User: A threonine begins a helix just past an acidic loop in this Pseudomonas phage tail protein. How does the nanobody meet that site?
Target: MANQARGQRDYLLSVAAIRIAPLQDAADLDEATTAEVALLKKWKQYRVAVNRVPDQPDYPLSITWPVEPS
Starting nanobody: QVQLVESGGGLVQAGGSLRLSCAASERIGSFAEMGWFRQAPGKEREFVAAIALDVDVTDYADSVKGRFTISRDNNKNTISLQMNSLKPEDTAVYYCAAARNPRGTRRLRSYDHWGQGTQVTVSS

In silico complex, binder last:
Amino acid sequence: MANQARGQRDYLLSVAAIRIAPLQDAADLDEATTAEVALLKKWKQYRVAVNRVPDQPDYPLSITWPVEPS
Amino acid sequence: QVQLVESGGGLVQAGGSLRLSCAASERIGSFAEMGWFRQAPGKEREFVAAIALDVDVTDYADSVKGRFTISRDNNKNTISLQMNSLKPEDTAVYYCAAARNPRGTRRLRSYDHWGQGTQVTVSS
Repeated sequence: MANQARGQRDYLLSVAAIRIAPLQDAADLDEATTAEVALLKKWKQYRVAVNRVPDQPDYPLSITWPVEPS
Repeated sequence: QVQLVESGGGLVQAGGSLRLSCAASERIGSFAEMGWFRQAPGKEREFVAAIALDVDVTDYADSVKGRFTISRDNNKNTISLQMNSLKPEDTAVYYCAAARNPRGTRRLRSYDHWGQGTQVTVSS
């Protein structure tokens, strides 16, 4: 149960990293659109929430996984 | 040739409200962003508000946040700016603008199309 939860968290962190990298590049180059800035913030918030899953009260027996940005 | 036409400007007392409207000659969905800028006498044109039209995400200058609301109406092919709790410092010509390929946020240079402006005057 704890090993499966760590595996899922690490997978979701890797997905978030892939999504964040190009948005962060656009922001760093001062080329991000208004939509891209908002999406970058949502993915960063998601990544923080995923990283903190082990802090949930009933972890790892009951887990609420954050919802990916759309 | 895109045309943007602002309306709704006028004279209002401090604490009052105005609603600006901007009509576009083509579907506003063809633009990535539309927004409002303003220019007071002797000052540079400054950003007020923008909306990313594909996702309805909004952005506001700090000086107007909480008082102004940008919105869109696809049926009327317009964007609007609801301006509440107006202050004398809000006195300016307000311009509607549209961008097809914005680069960065809040930048005048991202906006390819501009209206002629509408005067807003806020008296004490």

Advisor: All structures and binding outcomes here are computed, not measured. Numbering runs sequentially along each chain, without an antibody scheme. The threonine is target T34, hydrogen-bonded by nanobody E33 in CDR1. CDR2 lies against the helix, while CDR3 meets the target's loop, D30 to T33. Each candidate carries nanobody substitutions and is compared with the template, the best design so far.

User: T105 in CDR3 only grazes target A32, T33, T34 and V37. Would T105F tighten or loosen the grip?

Advisor: Loosen it greatly, the prediction says. No reliable pose emerges, perhaps because this loop arrangement leaves no room for a ring.

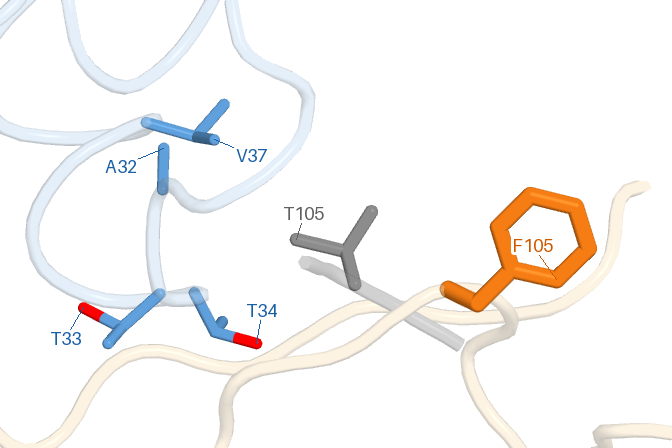
T105F overlaid on the template's pose, with the old side chain gray, the new one orange and target A32, T33, T34 and V37 blue. Dashes in these pictures mark polar contacts in a single prediction; only those that persist from model to model count as bonds in the text.

User: In CDR2, A52 rests against target T34 and A35, and D59 brushes T34. In CDR3, R103 salt-bridges target E31, and G104 makes backbone hydrogen bonds with E31 and A32. Is binding preserved with A52W, D59H, R103K and G104R?

Advisor: No, predicted binding falls sharply, and the pose is uncertain. Bulk at 52 or 104 could crowd the interface, but no substitution is isolated.

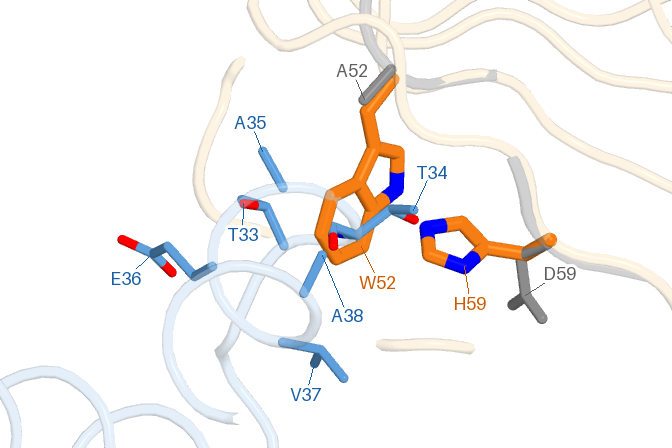
A52W and D59H overlaid on the template's pose near target T33 to A38.

User: P102 in CDR3 leans on target T33. Does P102D lose affinity?

Advisor: Yes, a great deal in the model, which finds no convincing pose. Removing proline may unsettle this loop shape.

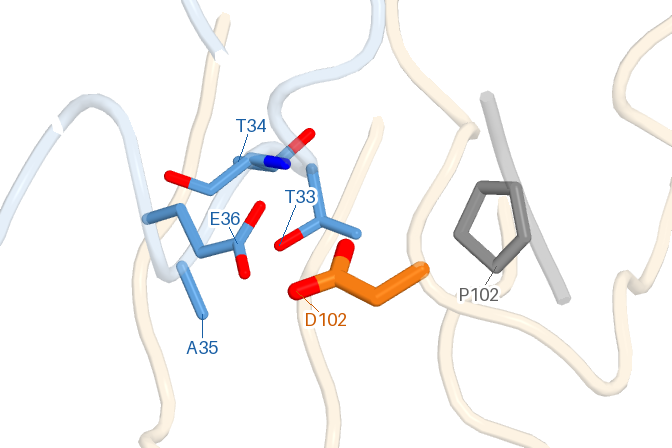
P102D overlaid on the template's pose near target T33 to E36.

User: Neighboring N101 makes no lasting target contact. Would N101E tighten or loosen the grip?

Advisor: It is predicted to loosen it greatly, leaving no dependable pose. The contacts don't explain why.

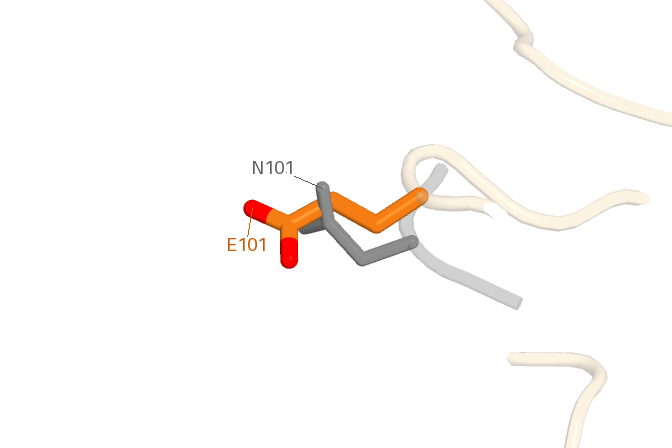
N101E overlaid on the template's pose, with no target residue close enough to draw.

User: Is binding preserved with N101E and P102D together, again replacing the proline against target T33?

Advisor: No, computed binding is far weaker and the placement doubtful. Extra negative charge may suit the acidic site poorly in this arrangement.

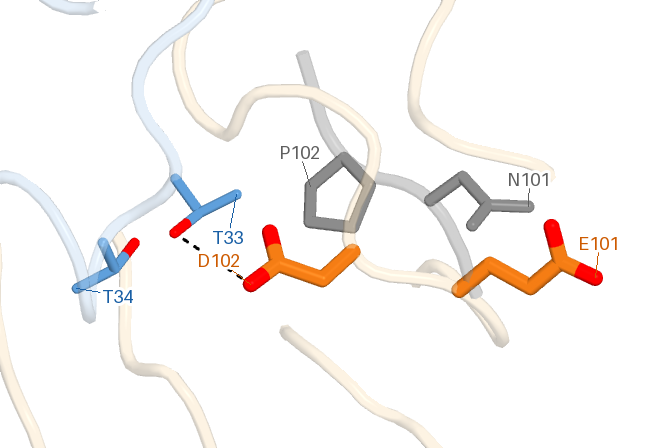
N101E and P102D near target T33 and T34.

User: G104's backbone bonds to target E31 and A32. Does G104P lose affinity?

Advisor: Yes, predicted affinity drops, and no pose is trustworthy. Proline lacks a backbone NH and restricts the loop, which could disrupt that pairing.

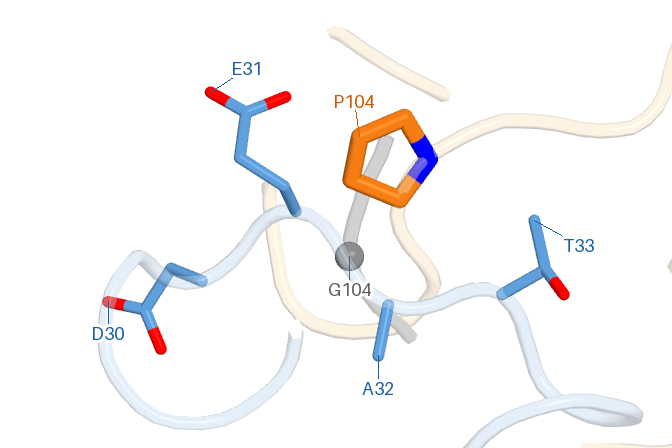
G104P beside target D30 to T33.

User: Would A52G, P102D, R103G and G104P together tighten or loosen the grip? They replace residues touching target T34 and A35, T33, E31, and E31 and A32, respectively.

Advisor: Tighten it, by prediction, and this becomes the template. The pose shifts. D102 nestles against target T33 and T34, hydrogen-bonding to T34's side chain and the backbone of T34 and A35. P104 rests on target E31, while G52 and G103 make only glancing contact.

Nanobody T105 gains a backbone bond with target A32, and V57 reaches T34 and V37. Nanobody E33 loses its bonds to T34, and V55 leaves A35.

A carboxylate suits the free backbone NH groups at a helix's start. Since P102D and G104P each hurt alone, the gain seems to depend on the combination, perhaps with the glycines providing room.

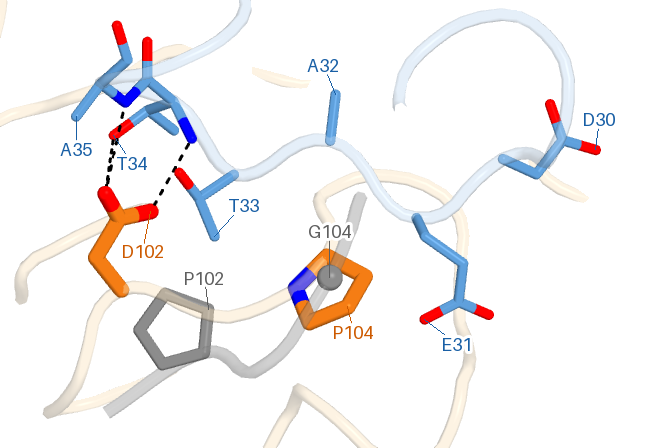
P102D and G104P near target D30 to A35, with the old binder overlaid on the new pose.

User: R107 in CDR3 now salt-bridges target E31 and bonds to the backbone of L29 and D30. Is binding preserved with R107F?

Advisor: No, it is expected to fall steeply, with no credible pose. Phenylalanine's ring supplies neither the charge nor the hydrogen bonds, a likely cause.

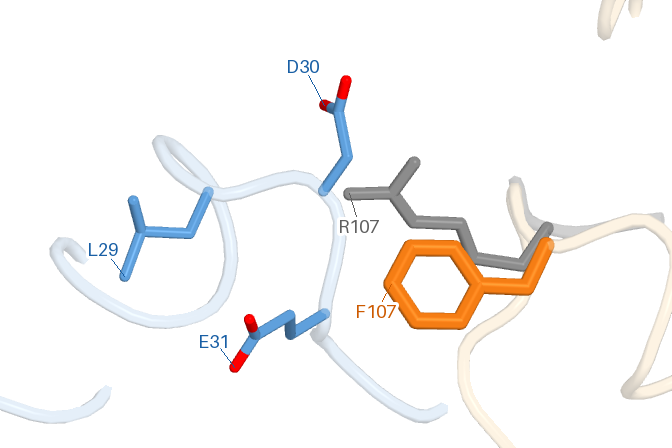
R107F near target L29, D30 and E31.

User: Nanobody E33 lies against target T34, and P104 against target E31. Does the E33A, P104G variant lose affinity?

Advisor: Yes, the model has it losing affinity. Both new residues only skim the target. V55 gains target T34 and A35, but T105 loses its packing against T33, and R107 its backbone bonds. Proline may brace this loop shape, though the substitutions aren't separated.

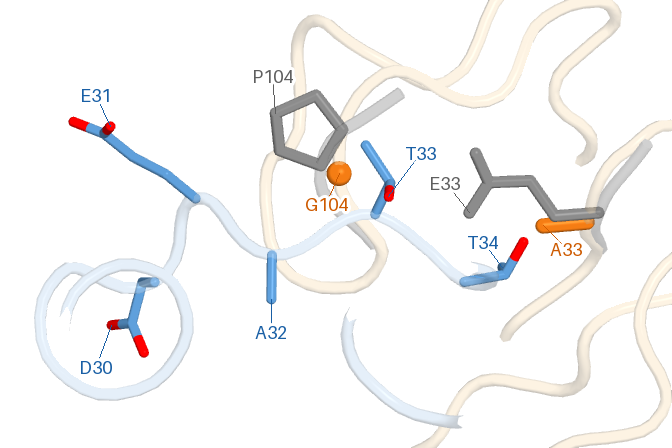
E33A and P104G near target D30 to T34.

User: D102 bonds to target T34 and A35, and R107 to L29, D30 and E31. Would D102E with R107K tighten or loosen the grip?

Advisor: Loosen it severely, as modelled, with the pose unresolved. Both charges survive, so reach and hydrogen-bond geometry probably matter at one or both positions.

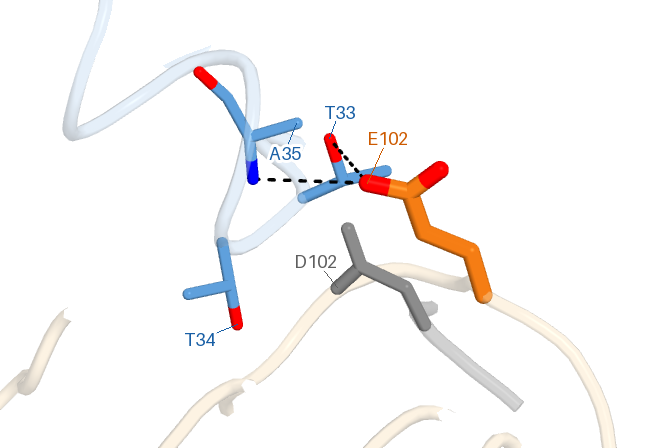
D102E beside target T33, T34 and A35.

User: T105 now touches target T33 and T34, with its backbone bonded to A32. Is binding preserved with T105F on this template?

Advisor: Preserved and improved, the prediction says, making this the template. F105 keeps the backbone bond and spreads over target A32, T33, T34 and V37. V55 gains contact with T34 as nanobody E33 withdraws. The shifted pose apparently lets the ring cover a largely nonpolar patch, so the same substitution fares differently than before.

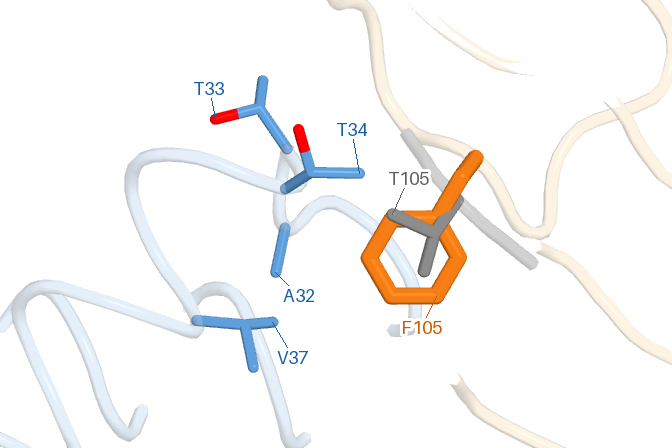
T105F against target A32, T33, T34 and V37.

User: Nanobody E33 now just brushes target T34, and D54 in CDR2 has no steady contact. Does the E33A, D54K variant lose affinity?

Advisor: No, it gains predicted affinity and becomes the template. A33 still only brushes T34, and K54 finds no stable partner, so contacts don't explain it. A more positive binder may suit this acidic site, but neither substitution can take sole credit.

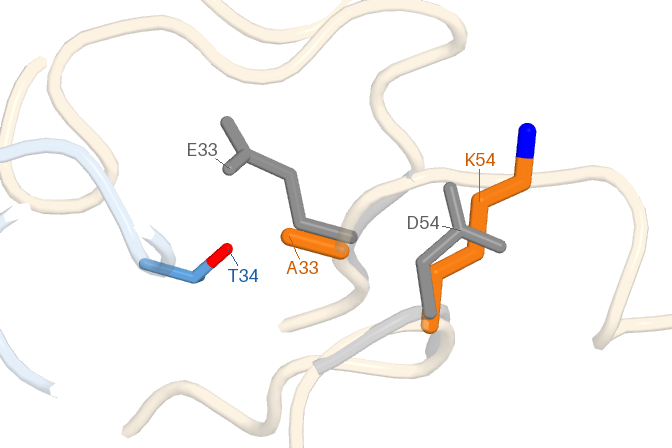
E33A and D54K, with target T34.

User: G52 grazes target T34, V55 presses against it, G103 skims target A32 and T33, and P104 rests on E31. Would G52N, V55G, G103F and P104V tighten or loosen the grip?

Advisor: Loosen it greatly, by calculation, with no settled pose. Crowding at the former glycines, lost valine packing or lost proline rigidity could each contribute.

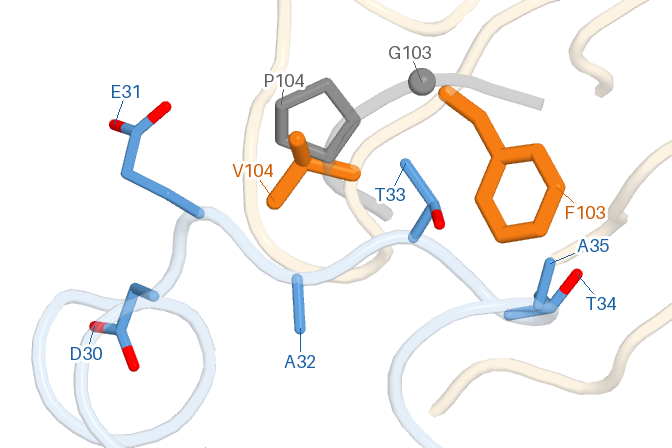
G103F and P104V overlaid on the template's pose near target D30 to A35.

User: D102 sits against target T33 and bonds to T34 and A35. Is binding preserved with D102S?

Advisor: No, it is much reduced in the model. S102 merely grazes T33, although V55 gains target A35. Short, uncharged serine apparently cannot reproduce the hydrogen bonds.

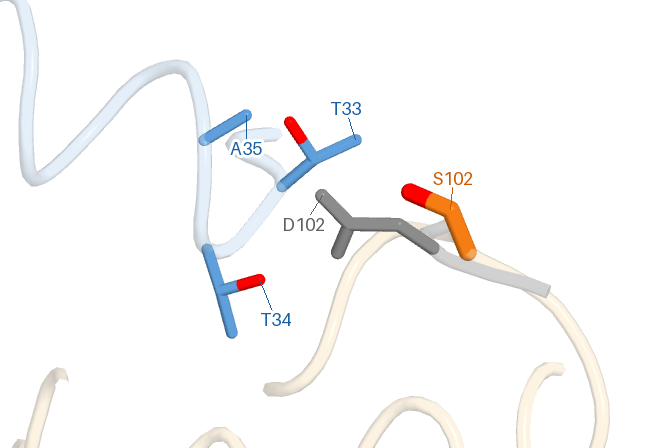
D102S beside target T33, T34 and A35.

User: F105 covers target A32, T33, T34 and V37. Does F105I lose affinity?

Advisor: No, predicted affinity is about the same, and the template keeps F105. Isoleucine retains the backbone bond to A32 but packs only against T33, suggesting that full ring coverage is dispensable.

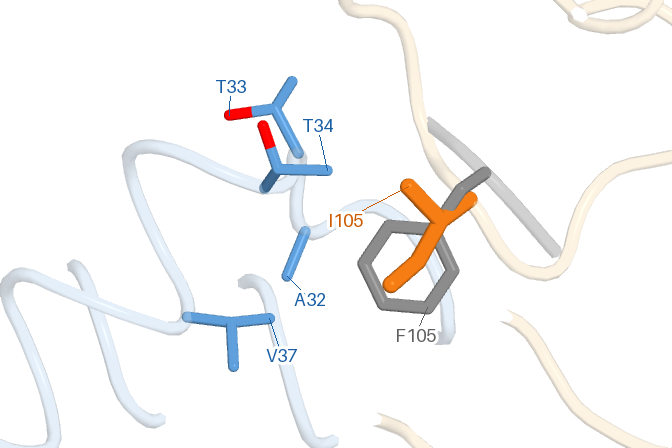
F105I near target A32, T33, T34 and V37.

User: Would D102V, replacing the aspartate bonded to target T34 and A35, tighten or loosen the grip?

Advisor: It is expected to loosen it greatly, and no clear pose appears. Valine's side chain cannot accept hydrogen bonds, presumably leaving the helix's start unsatisfied.

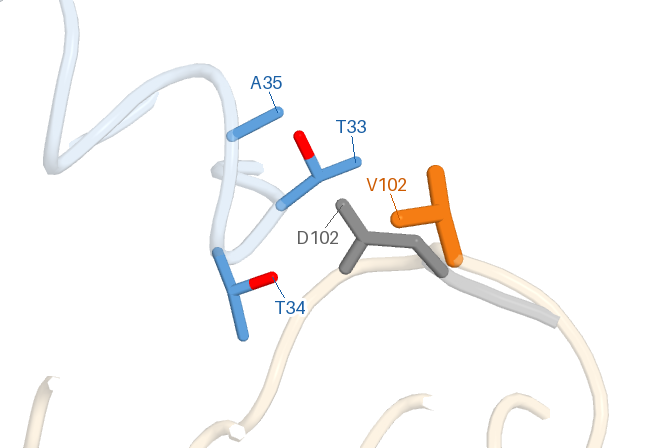
D102V overlaid on the template's pose near target T33, T34 and A35.

User: Is binding preserved with D102K at that same contact with target T34 and A35?

Advisor: No, computed binding drops sharply, without a reliable pose. Lysine is positive and donates hydrogen bonds, where the helix seems to need an acceptor.

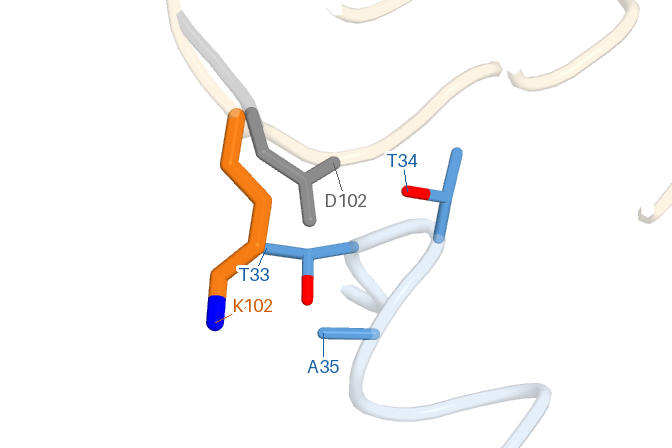
D102K overlaid on the template's pose near target T33, T34 and A35.

User: The nanobody's own A32, in CDR1, grazes target T34, while F105 covers target A32 to T34 and V37. Does the A32I, F105W variant lose affinity?

Advisor: Yes, predicted affinity declines. I32 still only grazes T34. W105 keeps the backbone bond and touches T34 and V37, but loses packing against target A32 and T33, while V55 gains A38. Tryptophan may fit less well, though A32I could contribute.

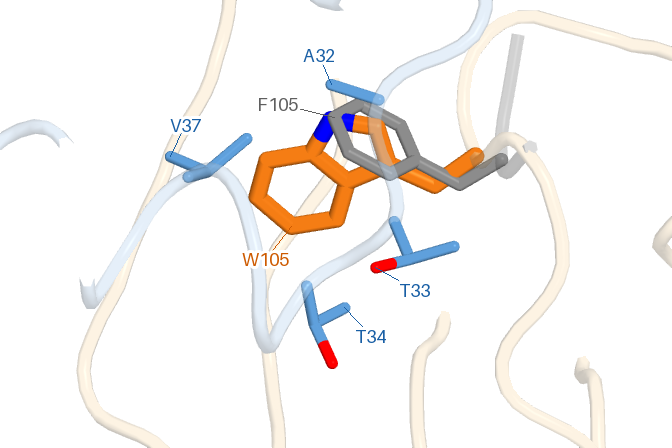
F105W near target A32, T33, T34 and V37.

User: Nanobody A32 brushes target T34, and R106 in CDR3 lies against target D30 in a salt bridge. Would A32G with R106T tighten or loosen the grip?

Advisor: Loosen it greatly, in the model. G32 still brushes T34, and T106 hardly reaches D30. The lost salt bridge is the likelier cause, though it isn't isolated.

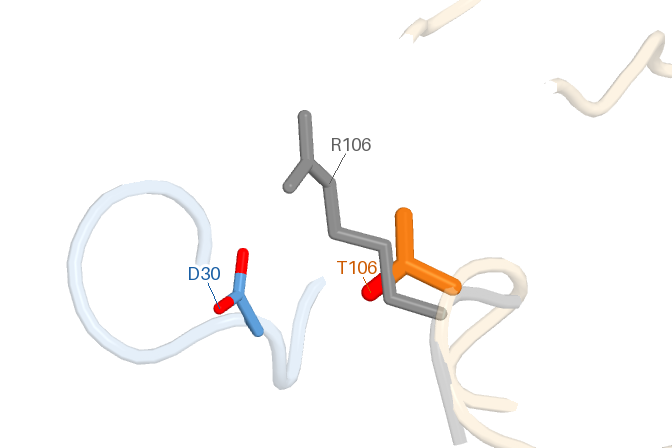
R106T beside target D30.

User: Which design comes out best?

Advisor: The one carrying E33A, A52G, D54K, P102D, R103G, G104P and T105F. Its predicted binding is far better than the start's, and its interface is confidently modelled.
Final nanobody: QVQLVESGGGLVQAGGSLRLSCAASERIGSFAAMGWFRQAPGKEREFVAAIGLKVDVTDYADSVKGRFTISRDNNKNTISLQMNSLKPEDTAVYYCAAARNDGPFRRLRSYDHWGQGTQVTVSS

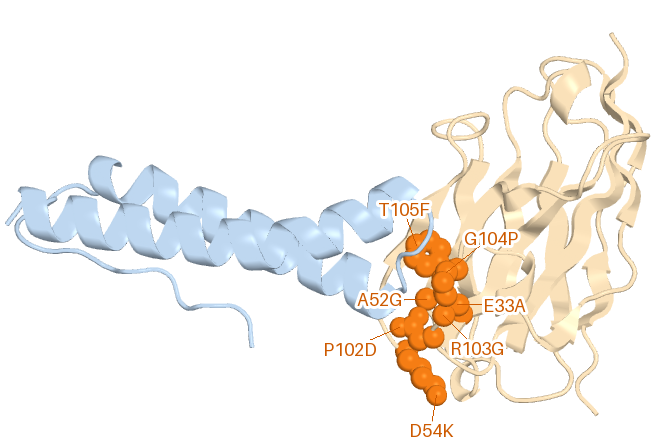
The final complex, with the target pale blue, the nanobody pale orange and side chains that differ from the start as orange spheres.

User: What does this target want from a binder?

Advisor: The predictions favor aspartate at nanobody 102, capping the helix at target T34 and A35, with arginines at 106 and 107 engaging target D30 and E31. Position 105 does best with phenylalanine or isoleucine, its backbone bonded to target A32. Valines at 55 and 57 supply nonpolar contact with the helix.

This arrangement appears with glycines at 52 and 103 and proline at 104, and neither D102, P104 nor F105 helps when added singly to the starting design. Within it, the predictions disfavor serine, valine or lysine at 102 and phenylalanine at 107. Less certainly, since they come with other substitutions, they argue against glutamate at 102, tryptophan at 105, threonine at 106, lysine at 107, enlarging those glycines or replacing that proline.